# Editing a minibinder against a DUF3168 domain-containing protein

The target is a DUF3168 domain-containing protein from Eubacteriales.

Target sequence: MADNQWVYDLETNIFSNVATIAKPKLKKKYKSMNFDTAFTTVEKNLDKDPVFPTIYIHEMPGLERGADLEGTSVNAVQETIQVDVITNTKQSDAKGIMAILSDAFKQMRFQITAMPEFKNDSEKKFRSVARFRRIIGANDRLM

Starting binder sequence: DELIRLHAEFYKRMFPHYQARKAAAEGRPVPPRLKTKAEALEYLRRHAGRNFSEDVIRRIVRAI

Here is the predicted structure of the unmutated complex.
Amino acid sequence: MADNQWVYDLETNIFSNVATIAKPKLKKKYKSMNFDTAFTTVEKNLDKDPVFPTIYIHEMPGLERGADLEGTSVNAVQETIQVDVITNTKQSDAKGIMAILSDAFKQMRFQITAMPEFKNDSEKKFRSVARFRRIIGANDRLM
Amino acid sequence: DELIRLHAEFYKRMFPHYQARKAAAEGRPVPPRLKTKAEALEYLRRHAGRNFSEDVIRRIVRAI
């Protein structure tokens, strides 16, 4: 019986590593911000539940790569993660937070695959977006 | 080392918020927090074995 649970755990484990690596650096640089509740893998309506900063880390639809001869085991995944940073302070804060997050993804051997486009959703929301990709094998460690 | 301590801090401080938010979005009850070291050990062995070796898991749990 194939065990593909590792694929379903990828988002959580990538999220935990990124948050763990980045949080001490973020707290040092942005001392007035609360990063204990900033990180999420679930999109929020910030007009109804305003949490700032918000660091939204989520999987883009993935592509399975490689399978055993029966086609039931997943040997590798092309993992693409999108990160949205939203602040209520200023655009340079969103960009600065993203820079620290990008360093954490580099440490996990991800590569940036898309240039961020900065669009404000409304007045006083400042957003930075990036995408990171890595091909992860079933026997690879994430760090 | 320092990285072990940082991972332990994540599971102590950030993971409960992550669990609560995810459960709410999926319409499920919030899972119990990992209250004991035995519960944390079981969770990490089950879900984070690709993130951490067994030795690293034990060290993280000890530091929680």

All structures and outcomes here are computed rather than measured, with each effect judged by comparing predicted interfaces.

## Trial 1

What happens when the starting binder, the initial template, receives the edit Phe10 to Met in its first helix?

Prediction: The edit is predicted to be severely damaging. Phe10 rests against the target's Phe15, Ser16 and Ala19, whereas the variant cannot be placed reliably on the target. A flexible chain may be a poor substitute for the broad, rigid ring. The template keeps Phe10.

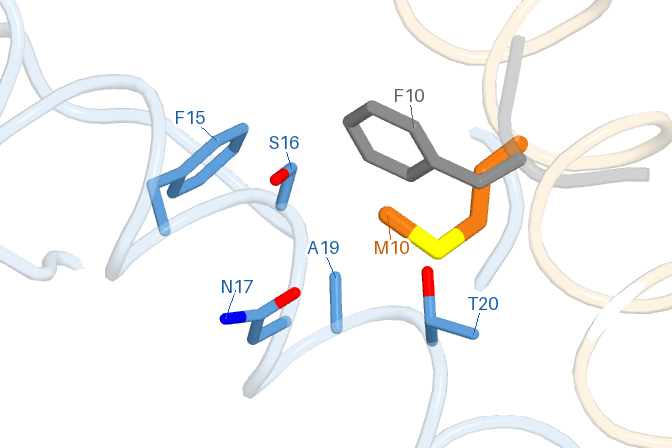
Phe10 to Met, overlaid on the earlier design's pose, with the old side chain gray, the new one orange, and target residues including Phe15, Ser16 and Ala19 blue. In every panel, a dashed line is a polar contact in that particular model; some don't hold up in repeat predictions, and the text doesn't count them.

## Trial 2

How does Arg50 to Gln, in the loop after the binder's second helix, affect binding?

Prediction: Predicted affinity increases. Like arginine, glutamine touches the target's Trp6 and hydrogen-bonds to its backbone at Ala138 and Leu142. It also packs against Leu142 and bonds to the target backbone at Gly137 and Asp140. A neutral amide may suit this loop better than a long, positive side chain. Gln50 enters the template.

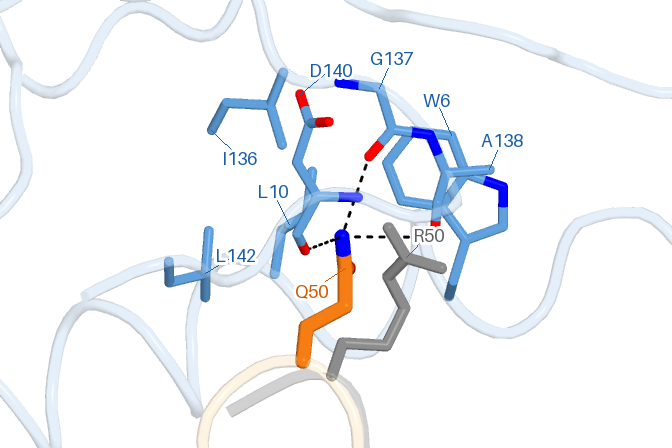
Arg50 to Gln, with target Trp6, Gly137, Ala138, Asp140 and Leu142.

## Trial 3

What follows from pairing His7 to Phe, in the binder's first helix, with Gly49 to Ala in its loop?

Prediction: The pair is predicted to improve binding. Phe7 keeps histidine's contact with target Thr20 and also reaches target Asn17, while Ala49 loses glycine's backbone hydrogen bond to target Arg141. Broader packing may outweigh that loss, though neither edit is tested alone. Both are carried forward.

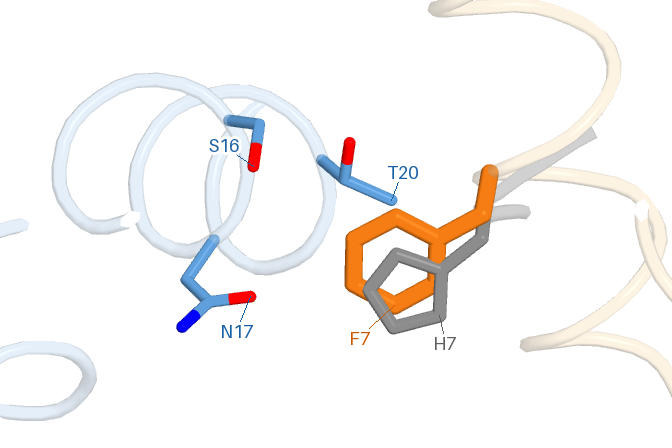
His7 to Phe, with target Ser16, Asn17 and Thr20.

## Trial 4

How does the binder fare with Leu6 to Gly in the first helix and Gln50 to Asn in the loop?

Prediction: These edits are predicted to be tolerated, with little net change. Leu6 only grazes the target, so there is little contact to lose. The shorter Asn50 retains hydrogen bonds to target Ala138 and Leu142 but not Gly137 or Asp140, suggesting that the latter bonds are dispensable. The template is unchanged.

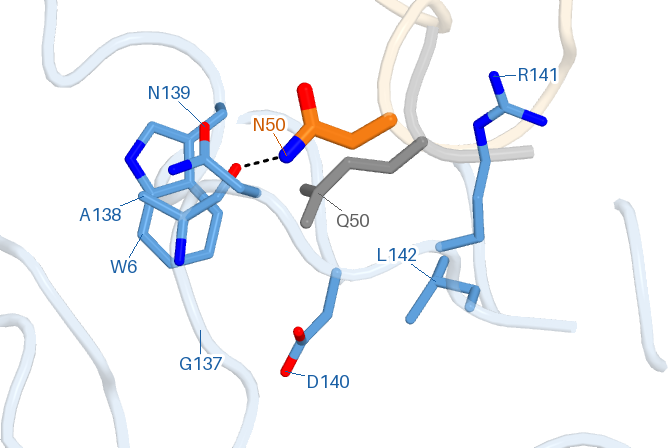
Gln50 to Asn, with target Trp6 and the loop from Gly137 to Leu142.

## Trial 5

What does Phe10 to Leu do in the binder's first helix?

Prediction: Predicted affinity decreases sharply. Leucine still meets the target's Ser16 but no longer its Phe15. Hydrophobicity alone seems insufficient where an aromatic ring can pack against another. Phe10 stays.

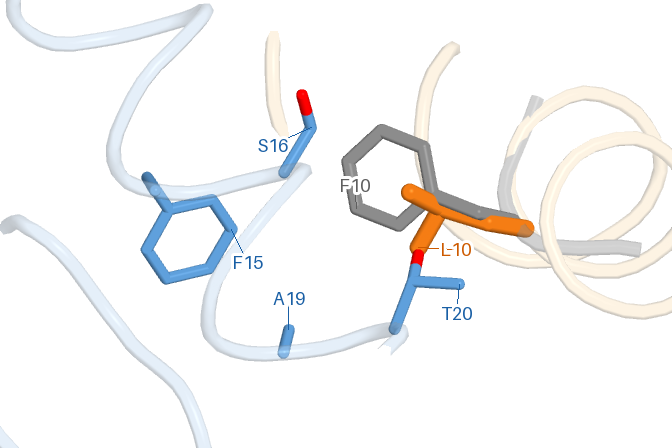
Phe10 to Leu, with target Phe15, Ser16, Ala19 and Thr20.

## Trial 6

What is the effect of Phe10 to Met now that the template carries Phe7, Ala49 and Gln50?

Prediction: The variant comes out behind in the prediction. Met10 keeps target Ser16 but loses target Phe15. The binder's Met14 also loses its packing, and its Tyr18 no longer hydrogen-bonds to target Thr12. Some new packing forms elsewhere, apparently too little to compensate. The edit is dropped.

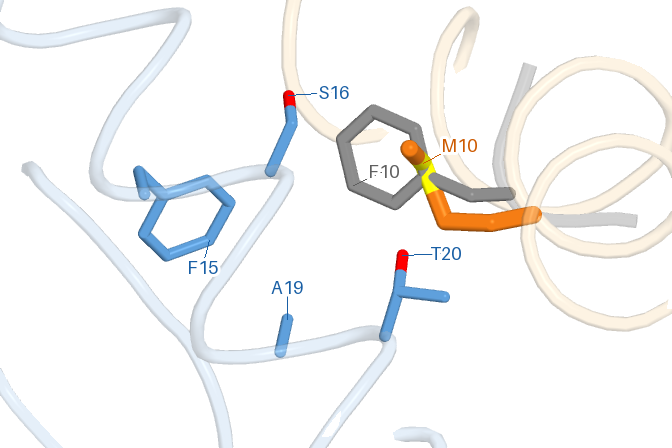
Phe10 to Met, with target Phe15, Ser16, Ala19 and Thr20.

## Trial 7

How does binding respond to Lys22 to Val, late in the binder's first helix?

Prediction: This edit is predicted to impair binding. Lys22 forms a salt bridge with target Glu11 and a hydrogen bond with target Thr12. Short, nonpolar valine can make neither, which probably explains the decline, and it only brushes target Thr41 and Val42. Lys22 is retained.

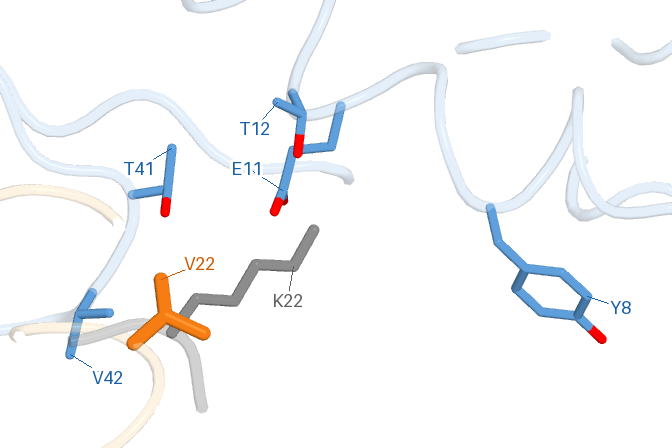
Lys22 to Val, with target Glu11, Thr12, Thr41 and Val42.

## Trial 8

What comes of Phe7 to Ile in the binder's first helix?

Prediction: Predicted affinity decreases. The ring lies against the target's Asn17 and Thr20, while isoleucine scarcely reaches Thr20. The branched side chain seems too short to cover this stretch of target helix, and the template keeps Phe7.

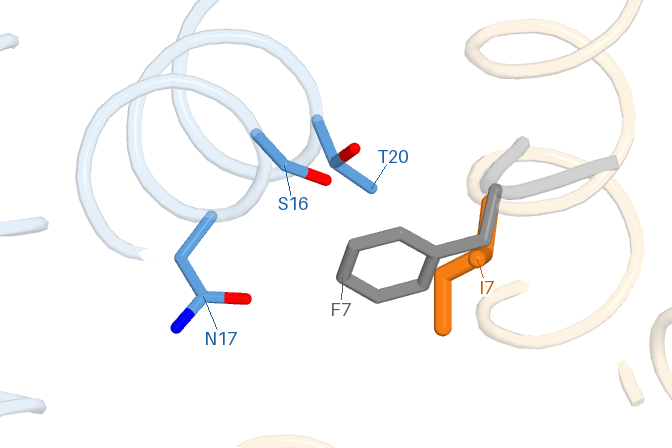
Phe7 to Ile, with target Ser16, Asn17 and Thr20.

## Trial 9

What happens with His47 to Arg in the binder's second helix?

Prediction: The edit is predicted to be damaging. Both residues pack against the target's Gln5 and Asp9 and make a backbone hydrogen bond to its Asn13. Arginine replaces histidine's hydrogen bond to Asp9 with a salt bridge, so the contacts do not explain the decline. His47 stays.

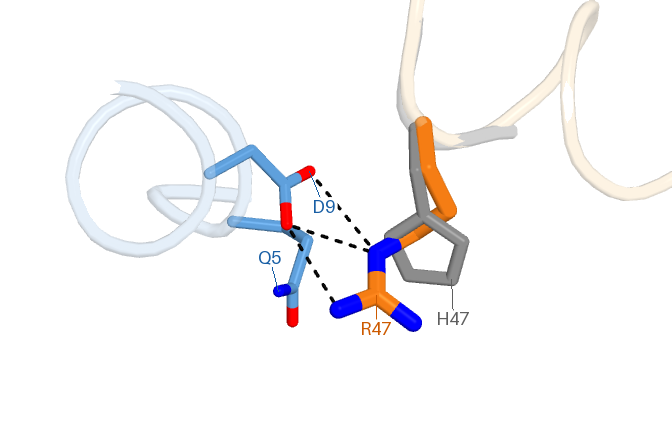
His47 to Arg, with target Gln5 and Asp9.

## Trial 10

How do His47 to Leu in the binder's second helix and Asn51 to Thr in its loop act together?

Prediction: The variant comes out far behind in the prediction, with no dependable binding arrangement. In the template, His47 hydrogen-bonds to target Asp9, and Asn51 to target Asn13, Ser16 and Asn17. Leucine's side chain is nonpolar and threonine has less reach, so either or both could disrupt these bonds. Neither is kept.

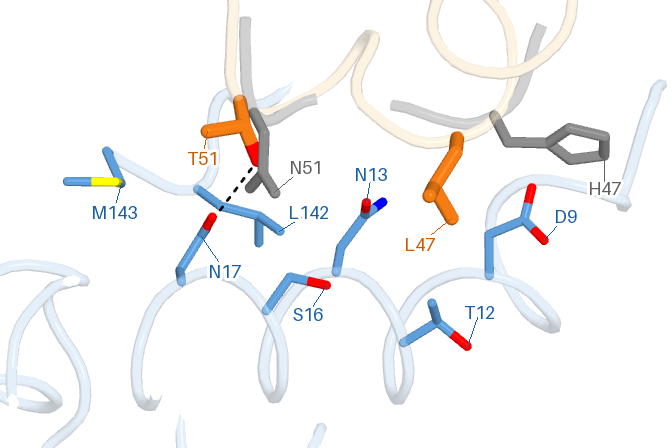
Asn51 to Thr and His47 to Leu, with target Asp9, Asn13, Ser16 and Asn17.

## Trial 11

What results from His47 to Lys in the binder's second helix plus Ser53 to Asp in its loop?

Prediction: Together they are predicted to impair binding. Lys47 forms a salt bridge with target Asp9 but loses contact with target Gln5. Binder position 53 only skims target Arg141, before and after. The effects cannot be separated, though a positive charge at 47 again brings no evident benefit. The template stands.

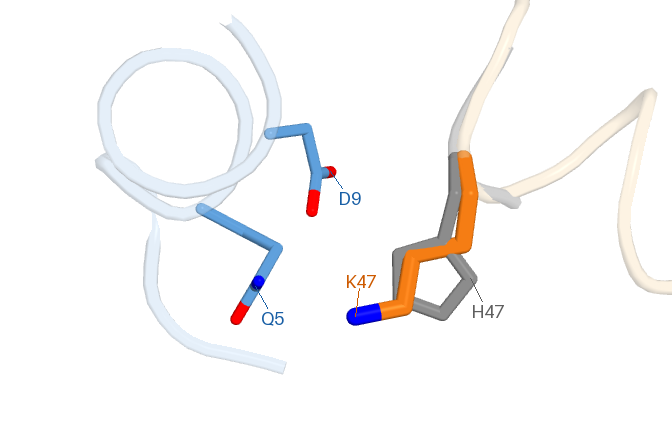
His47 to Lys, with target Gln5 and Asp9.

## Trial 12

What does Gln50 to Pro do in the binder's loop?

Prediction: Predicted affinity decreases steeply. Glutamine's hydrogen bonds to target Gly137, Ala138, Asp140 and Leu142 give way to glancing contacts. Proline has neither a side-chain amide nor a backbone NH, and it restricts the loop's shape, all plausible reasons for the loss. Gln50 remains.

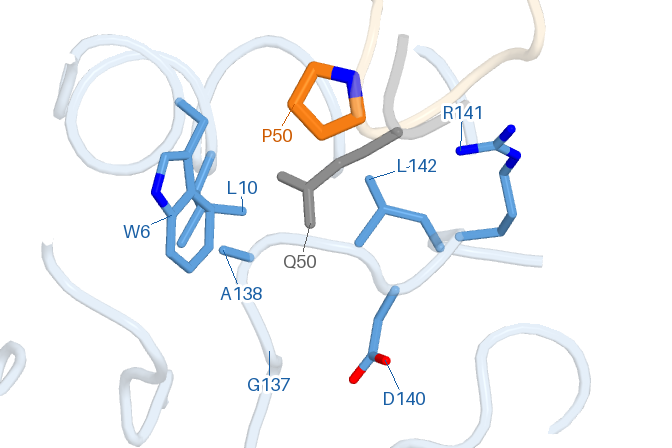
Gln50 to Pro, with target Trp6, Gly137, Ala138, Asp140 and Leu142.

## Trial 13

How does the binder fare with Phe10 to Tyr and Tyr18 to Phe, both in its first helix?

Prediction: The combination is predicted to be highly damaging, and the binder's placement becomes uncertain. One edit adds a hydroxyl to the ring that sits against target Phe15 and Ser16. The other removes the hydroxyl from a residue that hydrogen-bonds to target Thr12. Either could be responsible, and both are discarded.

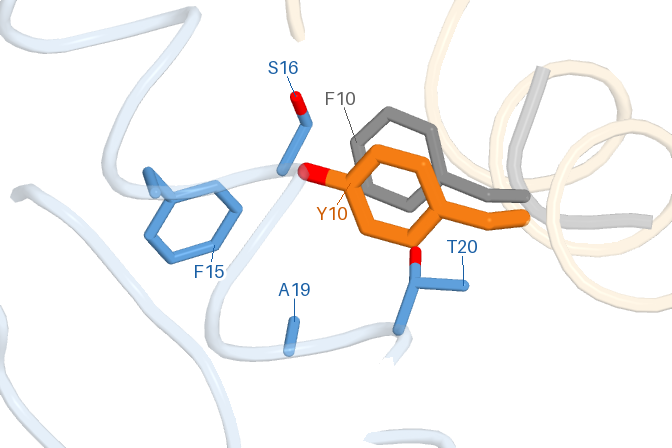
Phe10 to Tyr, with target Phe15, Ser16, Ala19 and Thr20.

## Trial 14

What is the effect of Leu6 to Thr with Met14 to Phe in the binder's first helix?

Prediction: This pair comes out behind in the prediction. Thr6 makes closer contact with target Thr20, and Phe14 meets target Phe15 and Phe39 as methionine does. Farther along, binder Arg21 loses contact with target Val42. The rigid ring may fit less well, but the contacts give no clear cause. Neither edit is adopted.

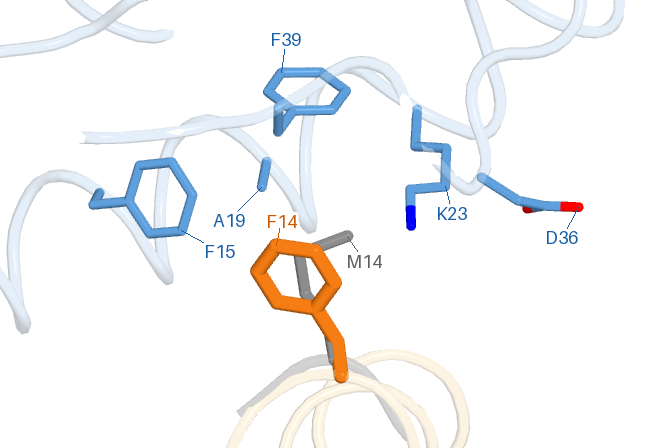
Met14 to Phe, with target Phe15, Ala19, Lys23 and Phe39.

## Trial 15

What follows from Tyr43 to Thr in the binder's second helix?

Prediction: The edit is predicted to impair binding greatly, and no reliable complex emerges. Tyr43 makes only faint contact with target Thr12, too little to explain this. Its large ring may instead support the binder's own fold. The template keeps Tyr43.

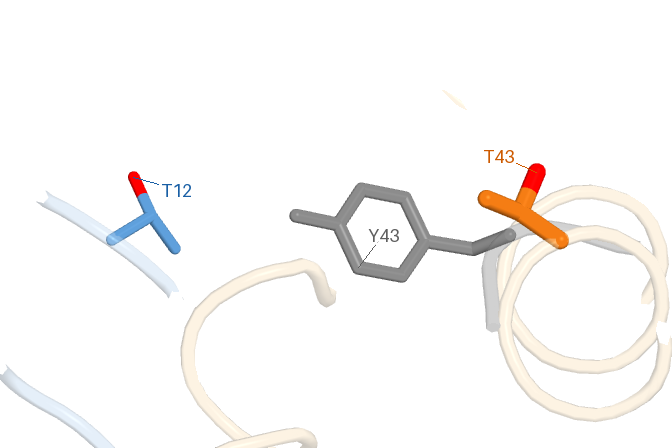
Tyr43 to Thr, overlaid on the earlier design's pose, with target Thr12.

## Trial 16

How does binding respond to Arg21 to Glu in the binder's first helix?

Prediction: The edit is predicted to be advantageous. Arginine puts a positive charge near the target's Lys44, whereas glutamate forms a salt bridge with it. The hydrogen bond to target Thr40 and the packing against target Val42 persist, so the gain probably comes from turning repulsion into attraction. Glu21 joins the template.

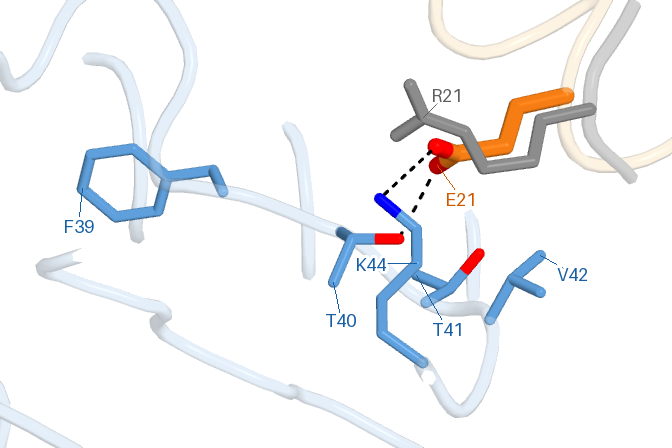
Arg21 to Glu, with target Thr40, Val42 and Lys44.

## The final design and what this target wants

The best design carries His7 to Phe, Arg21 to Glu, Gly49 to Ala and Arg50 to Gln, and comes out far ahead of the start in the prediction, with a confidently modelled interface.

Final binder sequence: DELIRLFAEFYKRMFPHYQAEKAAAEGRPVPPRLKTKAEALEYLRRHAAQNFSEDVIRRIVRAI

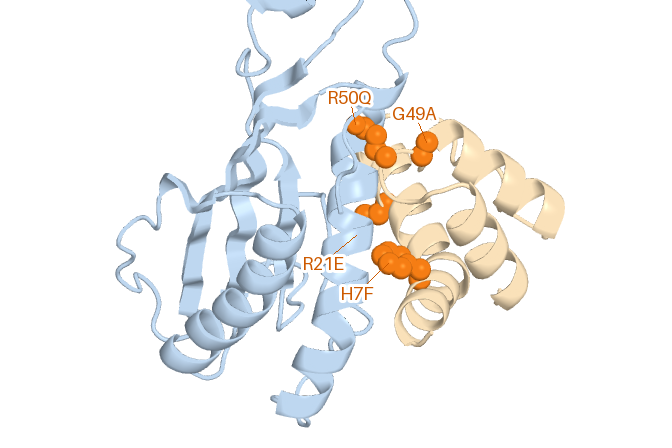
The final complex, with the target pale blue, the binder pale orange and the side chains that differ from the start as orange spheres.

Along the binder's first helix, the predictions favor phenylalanine at 7 and 10, against the target helix from Phe15 to Thr20. They also favor complementary charges, with binder Glu21 facing target Lys44 and binder Lys22 facing target Glu11. A flexible Met14 and a hydrogen-bonding Tyr18 appear worth keeping in the binder, though both are tested only in paired edits.

In the binder's second helix and loop, the predictions favor histidine at 47 beside target Asp9 and a neutral amide at 50 to bond with the target's backbone. Binder Asn51 adds hydrogen bonds, although its contribution is not isolated.

They disfavor nonaromatic replacements at binder positions 7 and 10, arginine at 21 or 47, valine at 22 and proline at 50. They also argue against shrinking the binder's Tyr43, even though it hardly meets the target.